# A helical minibinder for ribosomal protein uS15

A glycine sits in the middle of the binding site on small ribosomal subunit protein uS15. Having no side chain, it leaves a shallow dip in a helix otherwise lined with nonpolar and positively charged residues. All structures and binding effects described here are computed predictions, not experimental observations.

Target sequence: MALTAEQKKEILGQYGLHDTDTGSPEAQVALLTKRIQDLTEHLKVHKHDHHSRRGLLLLVGRRRRLLKYVAQVDVARYRSLIERLGLRR

Starting binder sequence: PSEDEQLRELLEDVYEEIKEYLGPLLGEEEFKKEVIEHLREQYEEFAKEADDIEELKKVYEEVIEKVRNA

Here is the predicted structure of the unmutated complex.
């Protein structure tokens, strides 16, 4: 399920480094987190939707790789990000 | 930690996180099957660019086996 332009703008504004930040790892993790949440809710109703299940696996893997990158660059940024998003360490 | 250990840890972390989202929705065997198929697909994609295919294969097979036995 794709995000709307308004959802993208709101998430990027909240979790980005500045108002137009669409490329930072933090911004990408925030967008992935919203997509993961939406897809998880979809799967609660449509649990045998194989395309959506595969999509969820891909998004979680992508987010974890970005989180590992942030942790390598600056552990304080990593800790702040997981705290704000409520993610596991 | 070696690159292989870092990759193993990454794959295990992803498995545990996915389990939180899909475990309650799927039966245990269906969930494991989905994860194993995903890991095999990911291995094939990474193998195209790997310098040491045998070490990559070893890491993926170890994680797949852990999922089967979980």
């Amino acid at each position: 399920m794709a995000l709307t332009a308004e959802q993208k703008k709101e998430i990027l504004g909240q979790y980005g480094l500045h108002d137009t930040d669409t490329g930072s790892p933090e911004a990408q993790v925030a967008l992935l987190t919203k997509r993961i949440q939406d897809l998880t809710e979809h799967l609660k109703v449509h649990k045998h939707d194989h395309h959506s299940r595969r999509g969820l696996l891909l998004l979680v893997g992508r987010r974890r790789r970005l989180l590992k990158y942030v942790a390598q660059v600056d552990v304080a940024r990593y800790r702040s990000l997981i705290e704000r998003l409520g993610l596991r360490r | 930690p070696s690159e292989d250990e870092q990759l193993r840890e990454l794959l295990e972390d992803v498995y545990e996180e996915i389990k939180e989202y899909l475990g309650p929705l799927l039966g245990e065997e269906e969930f494991k099957k989905e994860v194993i198929e995903h890991l095999r697909e990911q291995y094939e994609e990474f193998a195209k660019e790997a310098d040491d295919i045998e070490e990559l294969k070893k890491v993926y097979e170890e994680v797949i086996e852990k999922v089967r036995n979980a």

The 70-residue binder lays its first helix across that glycine, target Gly61, and the neighboring Leu56, Leu57 and Val60. Its second helix faces target Arg53 and Arg54. Each trial mutates the working design, meaning the best variant so far, beginning with the starting sequence. All mutations are in the binder.

## Trial 1: Leu10Arg + Leu22Phe

Both leucines lie in the first helix, Leu10 against target Arg64, Arg65 and Lys68, and Leu22 against target Leu56 and Leu57. The pair is predicted to impair binding severely and is dropped. No reliable pose emerges. Arginine may be repelled by its positive neighbors, or phenylalanine may crowd the target leucines.

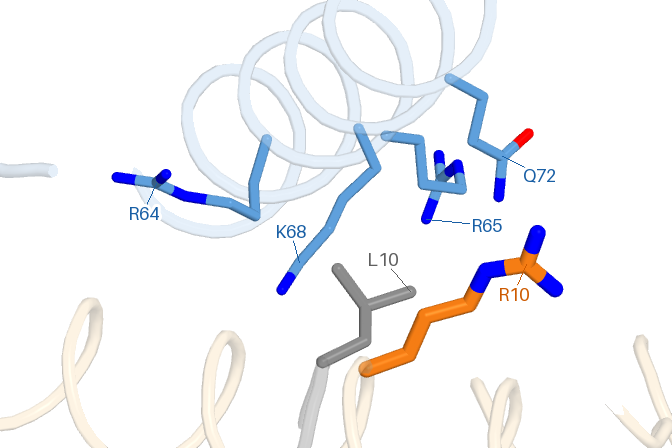
Leu10Arg overlaid on the earlier pose, with the old side chain gray, the new one orange, and target Arg64, Arg65, Lys68 and Gln72 blue. These views use one predicted model apiece and draw its polar contacts as dashes; the text goes by what most predictions agree on, which may be fewer bonds.

## Trial 2: Glu17Asp

Glu17, in the first helix, rests on target Val60 and forms salt bridges with Arg63 and Arg64. Shortening it is predicted to destabilize the complex greatly, so the starting sequence stays. The binder's placement is uncertain. Aspartate keeps the charge but has one less methylene, and in this setting it may not reach both arginines.

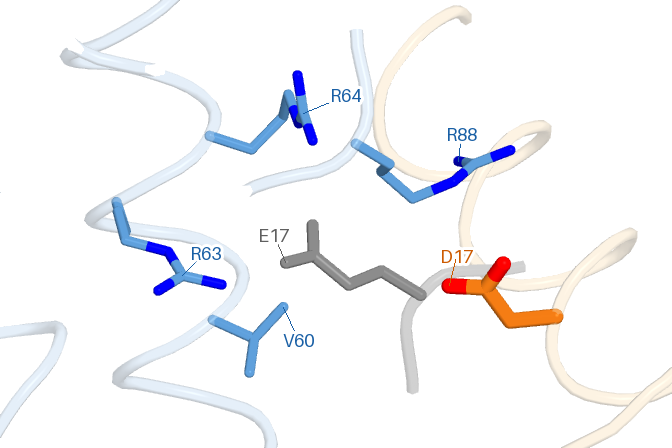
Glu17Asp on the earlier pose, near target Val60, Arg63, Arg64 and Arg88.

## Trial 3: Leu10Lys + Glu34Gln

Leu10 lies along target Arg64, Arg65 and Lys68, while Glu34 in the second helix pairs with target Arg53. These mutations are predicted to diminish binding sharply, and neither is kept. The model cannot place the variant confidently. As in trial 1, a positive charge at position 10 is a plausible cause, although neutralizing Glu34 may contribute.

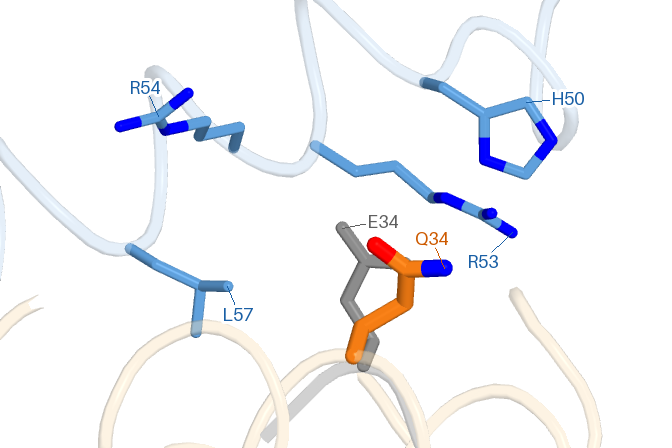
Glu34Gln on the earlier pose, beside target His50, Arg53, Arg54 and Leu57.

## Trial 4: Val14Ile

Val14, midway along the first helix, covers target Gly61 and touches Arg64. Isoleucine is predicted to improve binding greatly and enters the working design. It contacts the same residues, so its extra carbon probably fills the dip over the glycine more completely while keeping the contact nonpolar.

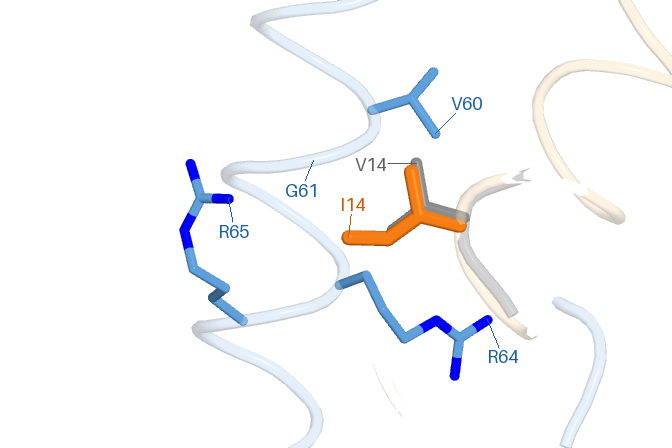
Val14Ile with target Val60, Gly61, Arg64 and Arg65.

## Trial 5: Gln6Ile

Near the start of the first helix, Gln6 only grazes target Lys68 and Gln72. The mutation is predicted to impair binding heavily and is set aside. There is no dependable pose, and such light contacts do not explain so large an effect. A polar residue may simply suit this edge better.

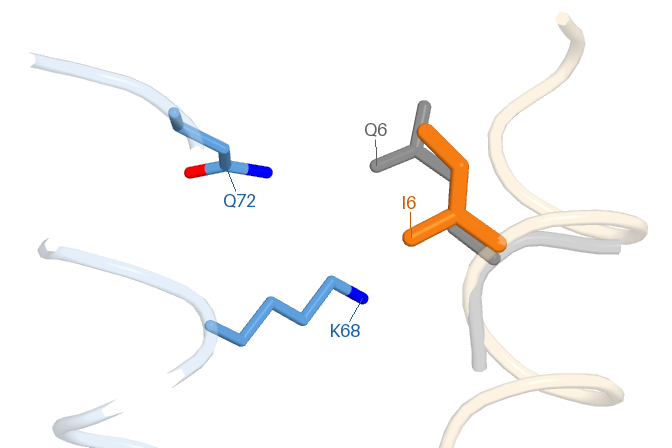
Gln6Ile on the earlier pose, facing target Lys68 and Gln72.

## Trial 6: Asp13Glu + Glu34Leu

In the working design, first-helix Asp13 leans on target Arg64, while Glu34 touches target Leu57 and forms a salt bridge with Arg53. Together the mutations are predicted to destabilize the complex severely, and the pair is rejected. The new contacts are unresolved. A longer acid at position 13 may fit poorly, but its effect cannot be separated from the change at position 34.

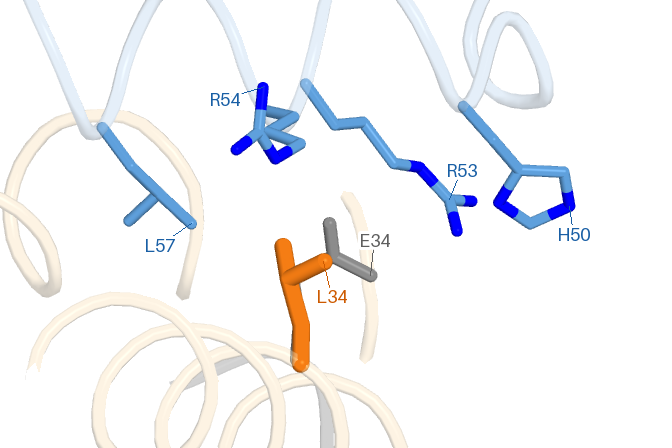
Glu34Leu with target His50, Arg53, Arg54 and Leu57.

## Trial 7: Ile14Lys + Glu41Ser

Ile14 sits against target Gly61 and Arg64, and second-helix Glu41 pairs with target Arg54. This combination is predicted to diminish binding greatly, leaving the working design unchanged. No clear arrangement is found. Lysine would bring positive charge into a dip flanked by arginines, and serine cannot form a salt bridge, so either could be responsible.

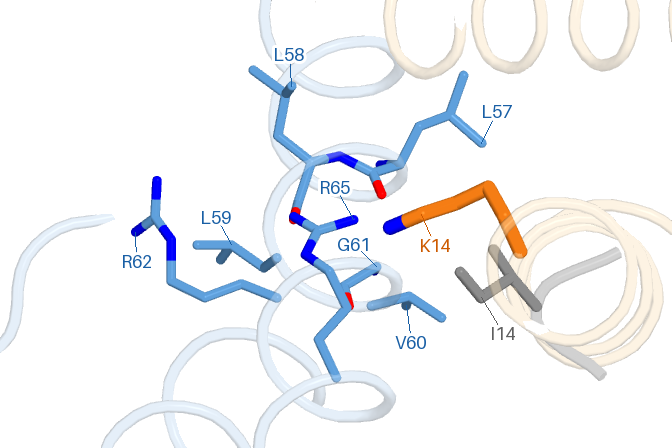
Ile14Lys on the earlier pose, among target residues including Val60, Gly61 and Arg65.

## Trial 8: Ile14His + Glu30Tyr

Ile14, over target Gly61 and Arg64, now changes along with Glu30, a second-helix partner of target Arg53. The variant is predicted to impair binding severely and is discarded. Its pose is unreliable. A flat, polar histidine ring probably fits the dip less well than isoleucine, while tyrosine removes a charge that complements Arg53.

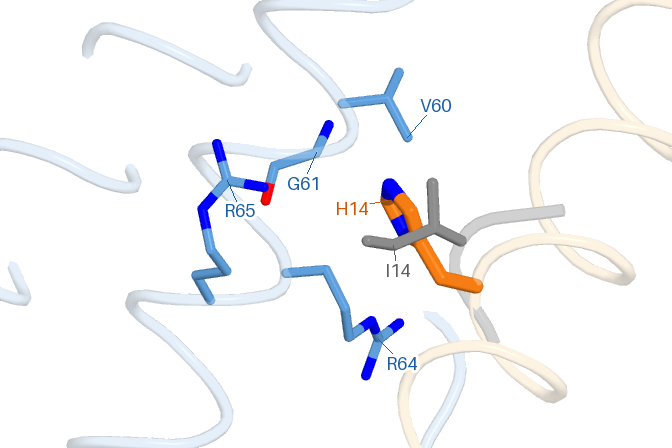
Ile14His on the earlier pose, over target Val60, Gly61, Arg64 and Arg65.

## Trial 9: Gln6Trp + Glu17Tyr

Gln6 brushes target Lys68 and Gln72. Glu17 touches target Val60 and Arg88 and bridges to Arg63 and Arg64. Introducing both aromatics is predicted to destabilize the complex greatly, so neither carries forward. With no trustworthy structure to inspect, losing an acid among arginines is a reasonable suspect, though the bulky tryptophan could also matter.

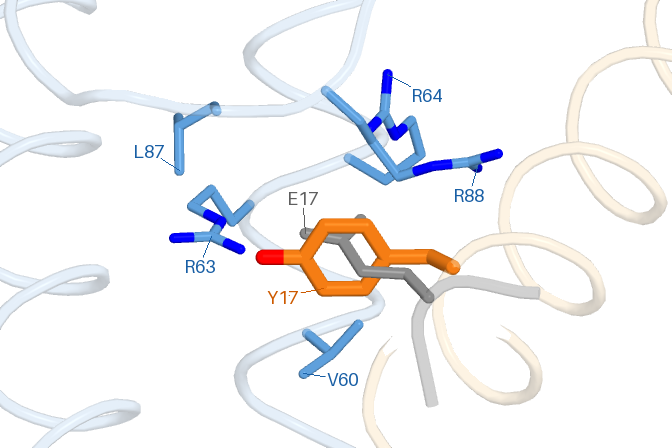
Glu17Tyr on the earlier pose, near target Val60, Arg63, Arg64 and Arg88.

## Trial 10: Tyr21Ile + Leu25Tyr

Late in the first helix, Tyr21 lies against target Ile36 and Val60 and hydrogen-bonds to Arg63, while Leu25 meets target Leu43 and Lys44. The mutations are predicted to diminish binding sharply and are not retained.

Ile21 keeps the nonpolar contacts and adds target Leu56, but cannot make the hydrogen bond. Tyr25 keeps target Leu43 and trades Lys44 for Arg53. The binder also shifts: its Asp13 meets target Arg88, its Phe31 meets Arg53, and its Gln42 hydrogen-bonds to the Gly61 backbone. Meanwhile, binder Leu10, Asp13 and Ile14 come away from target Arg65, Arg64 and Gly61, respectively. The added contacts apparently cannot make up for the original fit.

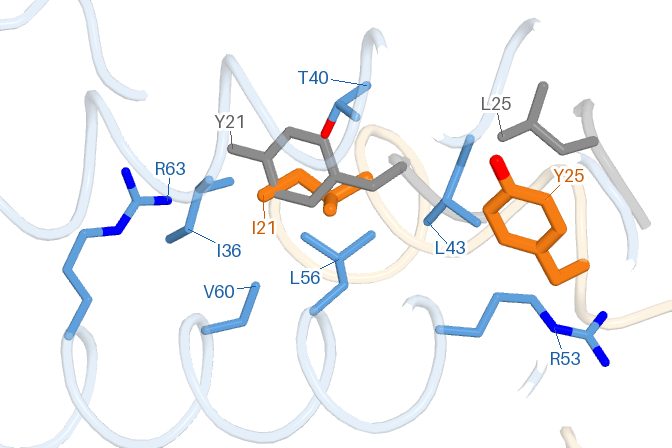
Tyr21Ile + Leu25Tyr with target Ile36, Leu43, Arg53, Leu56, Val60 and Arg63.

## Trial 11: Glu16Asp + Leu26Phe

Glu16, in the first helix, makes glancing contact with target Arg88, and Leu26, in the following loop, rests on target Arg53. Changing both is predicted to impair binding heavily, and the working design stands. The bound geometry is uncertain. Phenylalanine may be too bulky for the loop's position, or the shorter acid may sit too far from Arg88.

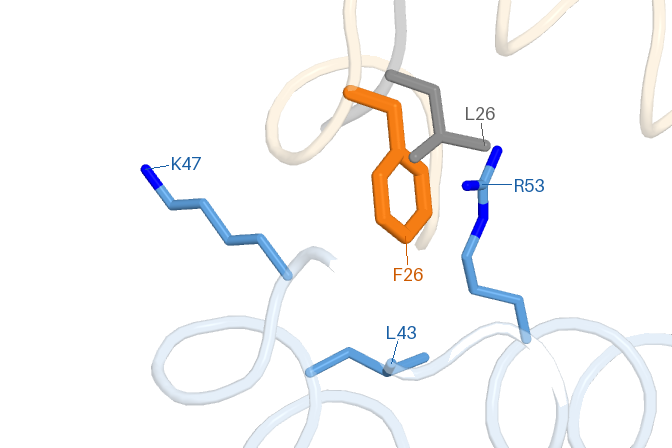
Leu26Phe with target Leu43, Lys47 and Arg53.

## Trial 12: Leu26Phe + Glu41Leu

Leu26 lies against target Arg53, and Glu41 forms a salt bridge with the adjacent Arg54. The pair is predicted to destabilize the complex severely and is dropped. No convincing pose results. The ring may crowd Arg53 and leucine cannot balance Arg54's charge, but neither mutation is tested alone.

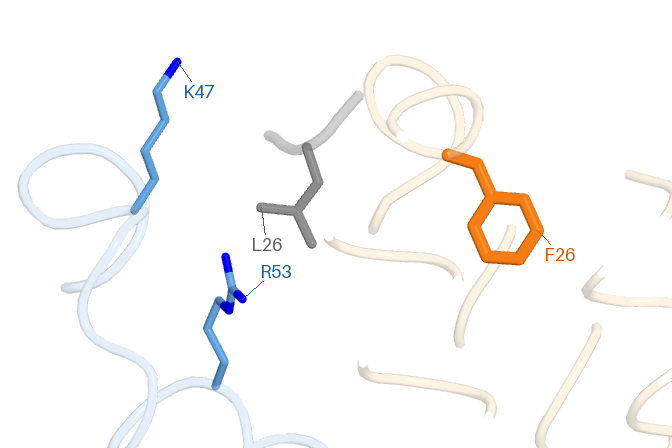
Leu26Phe on the earlier pose, beside target Lys47 and Arg53.

## Trial 13: His38Ile

From the second helix, His38 contacts target Leu57 and Leu58. Isoleucine here is predicted to diminish binding greatly, so histidine stays. Although the variant cannot be placed reliably, the single mutation ties the loss to this position. Shape may matter more than hydrophobicity, since a side chain branched near the backbone fills space differently from a flat ring.

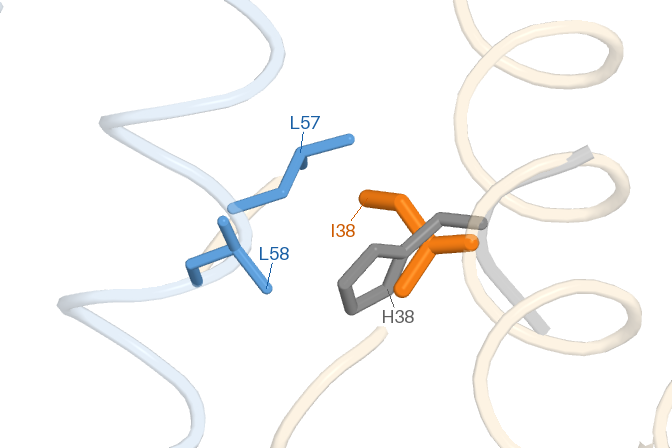
His38Ile on the earlier pose, against target Leu57 and Leu58.

## Trial 14: Leu25Gln + Glu30His

Leu25 touches target Leu43 and Lys44, while Glu30 pairs with target Arg53. Replacing them is predicted to impair binding sharply, and both original residues remain. The model settles on no clear pose. Glutamine probably makes a poorer partner for Leu43, and the mostly neutral histidine gives up the negative charge, as tyrosine does in trial 8.

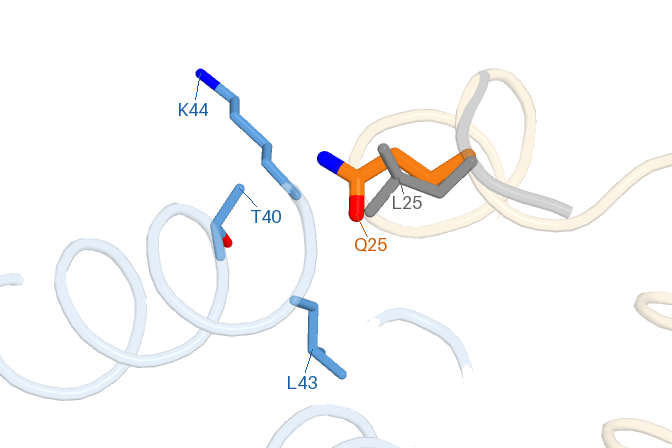
Leu25Gln on the earlier pose, near target Thr40, Leu43 and Lys44.

## Trial 15: Glu17Asp + Glu34Leu

Glu17 bridges to target Arg63 and Arg64 and touches Val60 and Arg88. Glu34 pairs with target Arg53 and lies against Leu57. The combination is predicted to improve binding, and both mutations join the working design.

Asp17 keeps target Val60 and Arg64, gives up its Arg63 and Arg88 contacts, and forms a salt bridge with Arg89. Leu34 leaves Arg53 and offers Leu57 a fully nonpolar partner. Binder Tyr21 also gains contact with target Thr40.

Each mutation appears earlier in a much poorer variant: Glu17Asp before Ile14 is present, and Glu34Leu alongside Asp13Glu. Their value therefore seems to depend on the surrounding sequence, and neither can take sole credit.

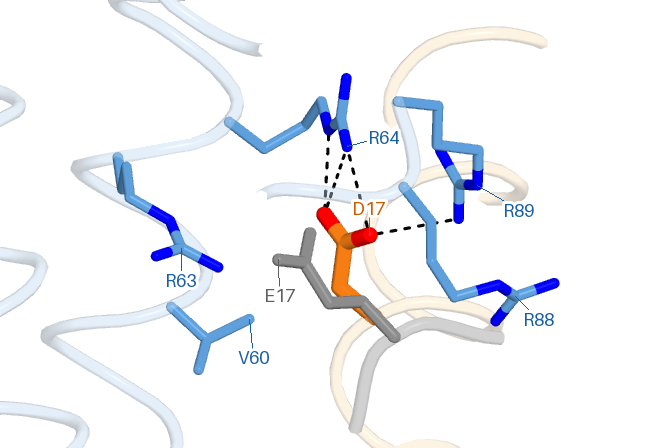
Glu17Asp with target Val60, Arg63, Arg64, Arg88 and Arg89.

## Trial 16: Glu37Asp + Asp51Lys

Neither Glu37, in the second helix, nor Asp51, in a loop, has a persistent contact with the target. The mutations are predicted to stabilize the complex, and both carry forward. The new residues also stay off the interface, though binder Asp13 regains a salt bridge with target Lys68 and packs against it. The effect may be indirect, as contacts at the mutated positions do not explain it.

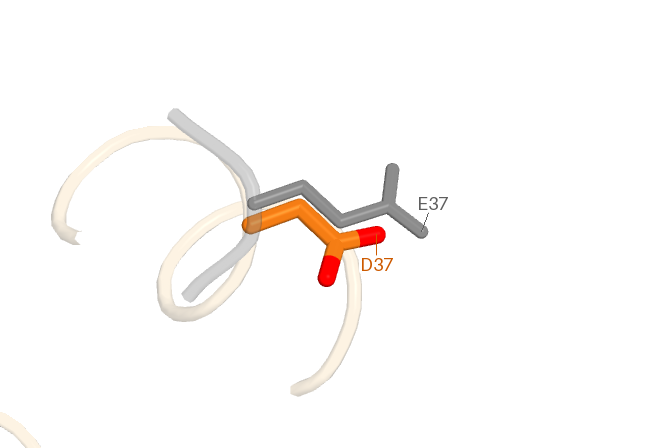
Glu37Asp, with no target residue close enough to draw.

## Trial 17: Tyr21Ala + His38Val

Tyr21 now spans target Ile36, Thr40 and Val60 and hydrogen-bonds to Arg63, while His38 touches target Leu57. Removing both rings is predicted to diminish binding greatly, and the variant is set aside. It has no dependable pose. Alanine likely leaves a gap, and valine shares the branching of the isoleucine in trial 13.

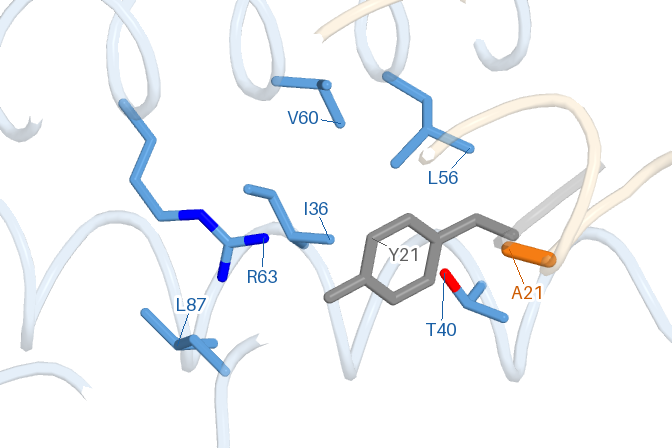
Tyr21Ala on the earlier pose, among target Ile36, Thr40, Val60 and Arg63.

## Trial 18: Glu9Asp + Ile18Leu

In the first helix, Glu9 skims target Lys68, and Ile18 sits on target Leu57 and Val60. Predicted binding is essentially unchanged, so the working design is retained. Asp9 and Leu18 make the same contacts as their predecessors, suggesting some tolerance for changes in shape that preserve the chemistry.

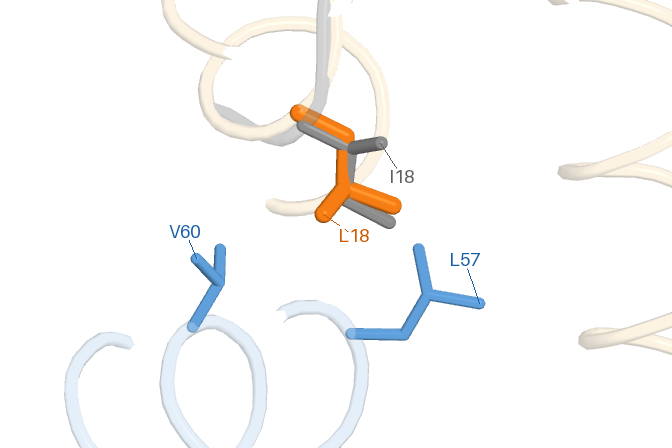
Ile18Leu with target Leu57 and Val60.

## The resulting design

The best design overall comes from trial 16 and carries Val14Ile + Glu17Asp + Glu34Leu + Glu37Asp + Asp51Lys. Together these are predicted to boost binding greatly over the starting sequence, and the interface is modelled with confidence.

Final sequence: PSEDEQLRELLEDIYEDIKEYLGPLLGEEEFKKLVIDHLREQYEEFAKEAKDIEELKKVYEEVIEKVRNA

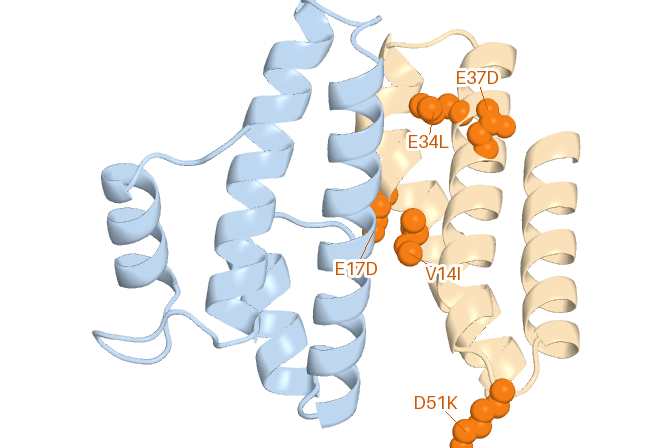
The final complex, with the target pale blue, the binder pale orange, and side chains that differ from the start as orange spheres.

## What this target wants from a binder

The predictions favor a nonpolar stripe bordered by acids. The clearest preference is for isoleucine at binder position 14, over target Gly61. Aliphatic residues at binder positions 10, 18, 22, 25 and 26 extend the stripe, and position 18 appears to accept either isoleucine or leucine. Binder Tyr21 supplies a ring for target Ile36, Thr40 and Val60 and a hydrogen bond to Arg63. From the second helix, Leu34 and His38 cover target Leu57.

Around this core, the favored design matches positive charges with carboxylates. Binder Asp13 pairs with target Lys68 and Arg88, Asp17 with Arg64 and, in the final model, Arg88, Glu30 with Arg53, and Glu41 with Arg54.

Single mutations argue against isoleucine at binder positions 6 and 38. With less certainty, paired mutations argue against positive charge at 10 or 14, aromatic rings at 14, 17, 25 or 26, and the loss of Tyr21, Glu30 or Glu41. Positions 17 and 34 are best judged in the full sequence, because the same mutation can accompany a predicted loss in one setting and a gain in another.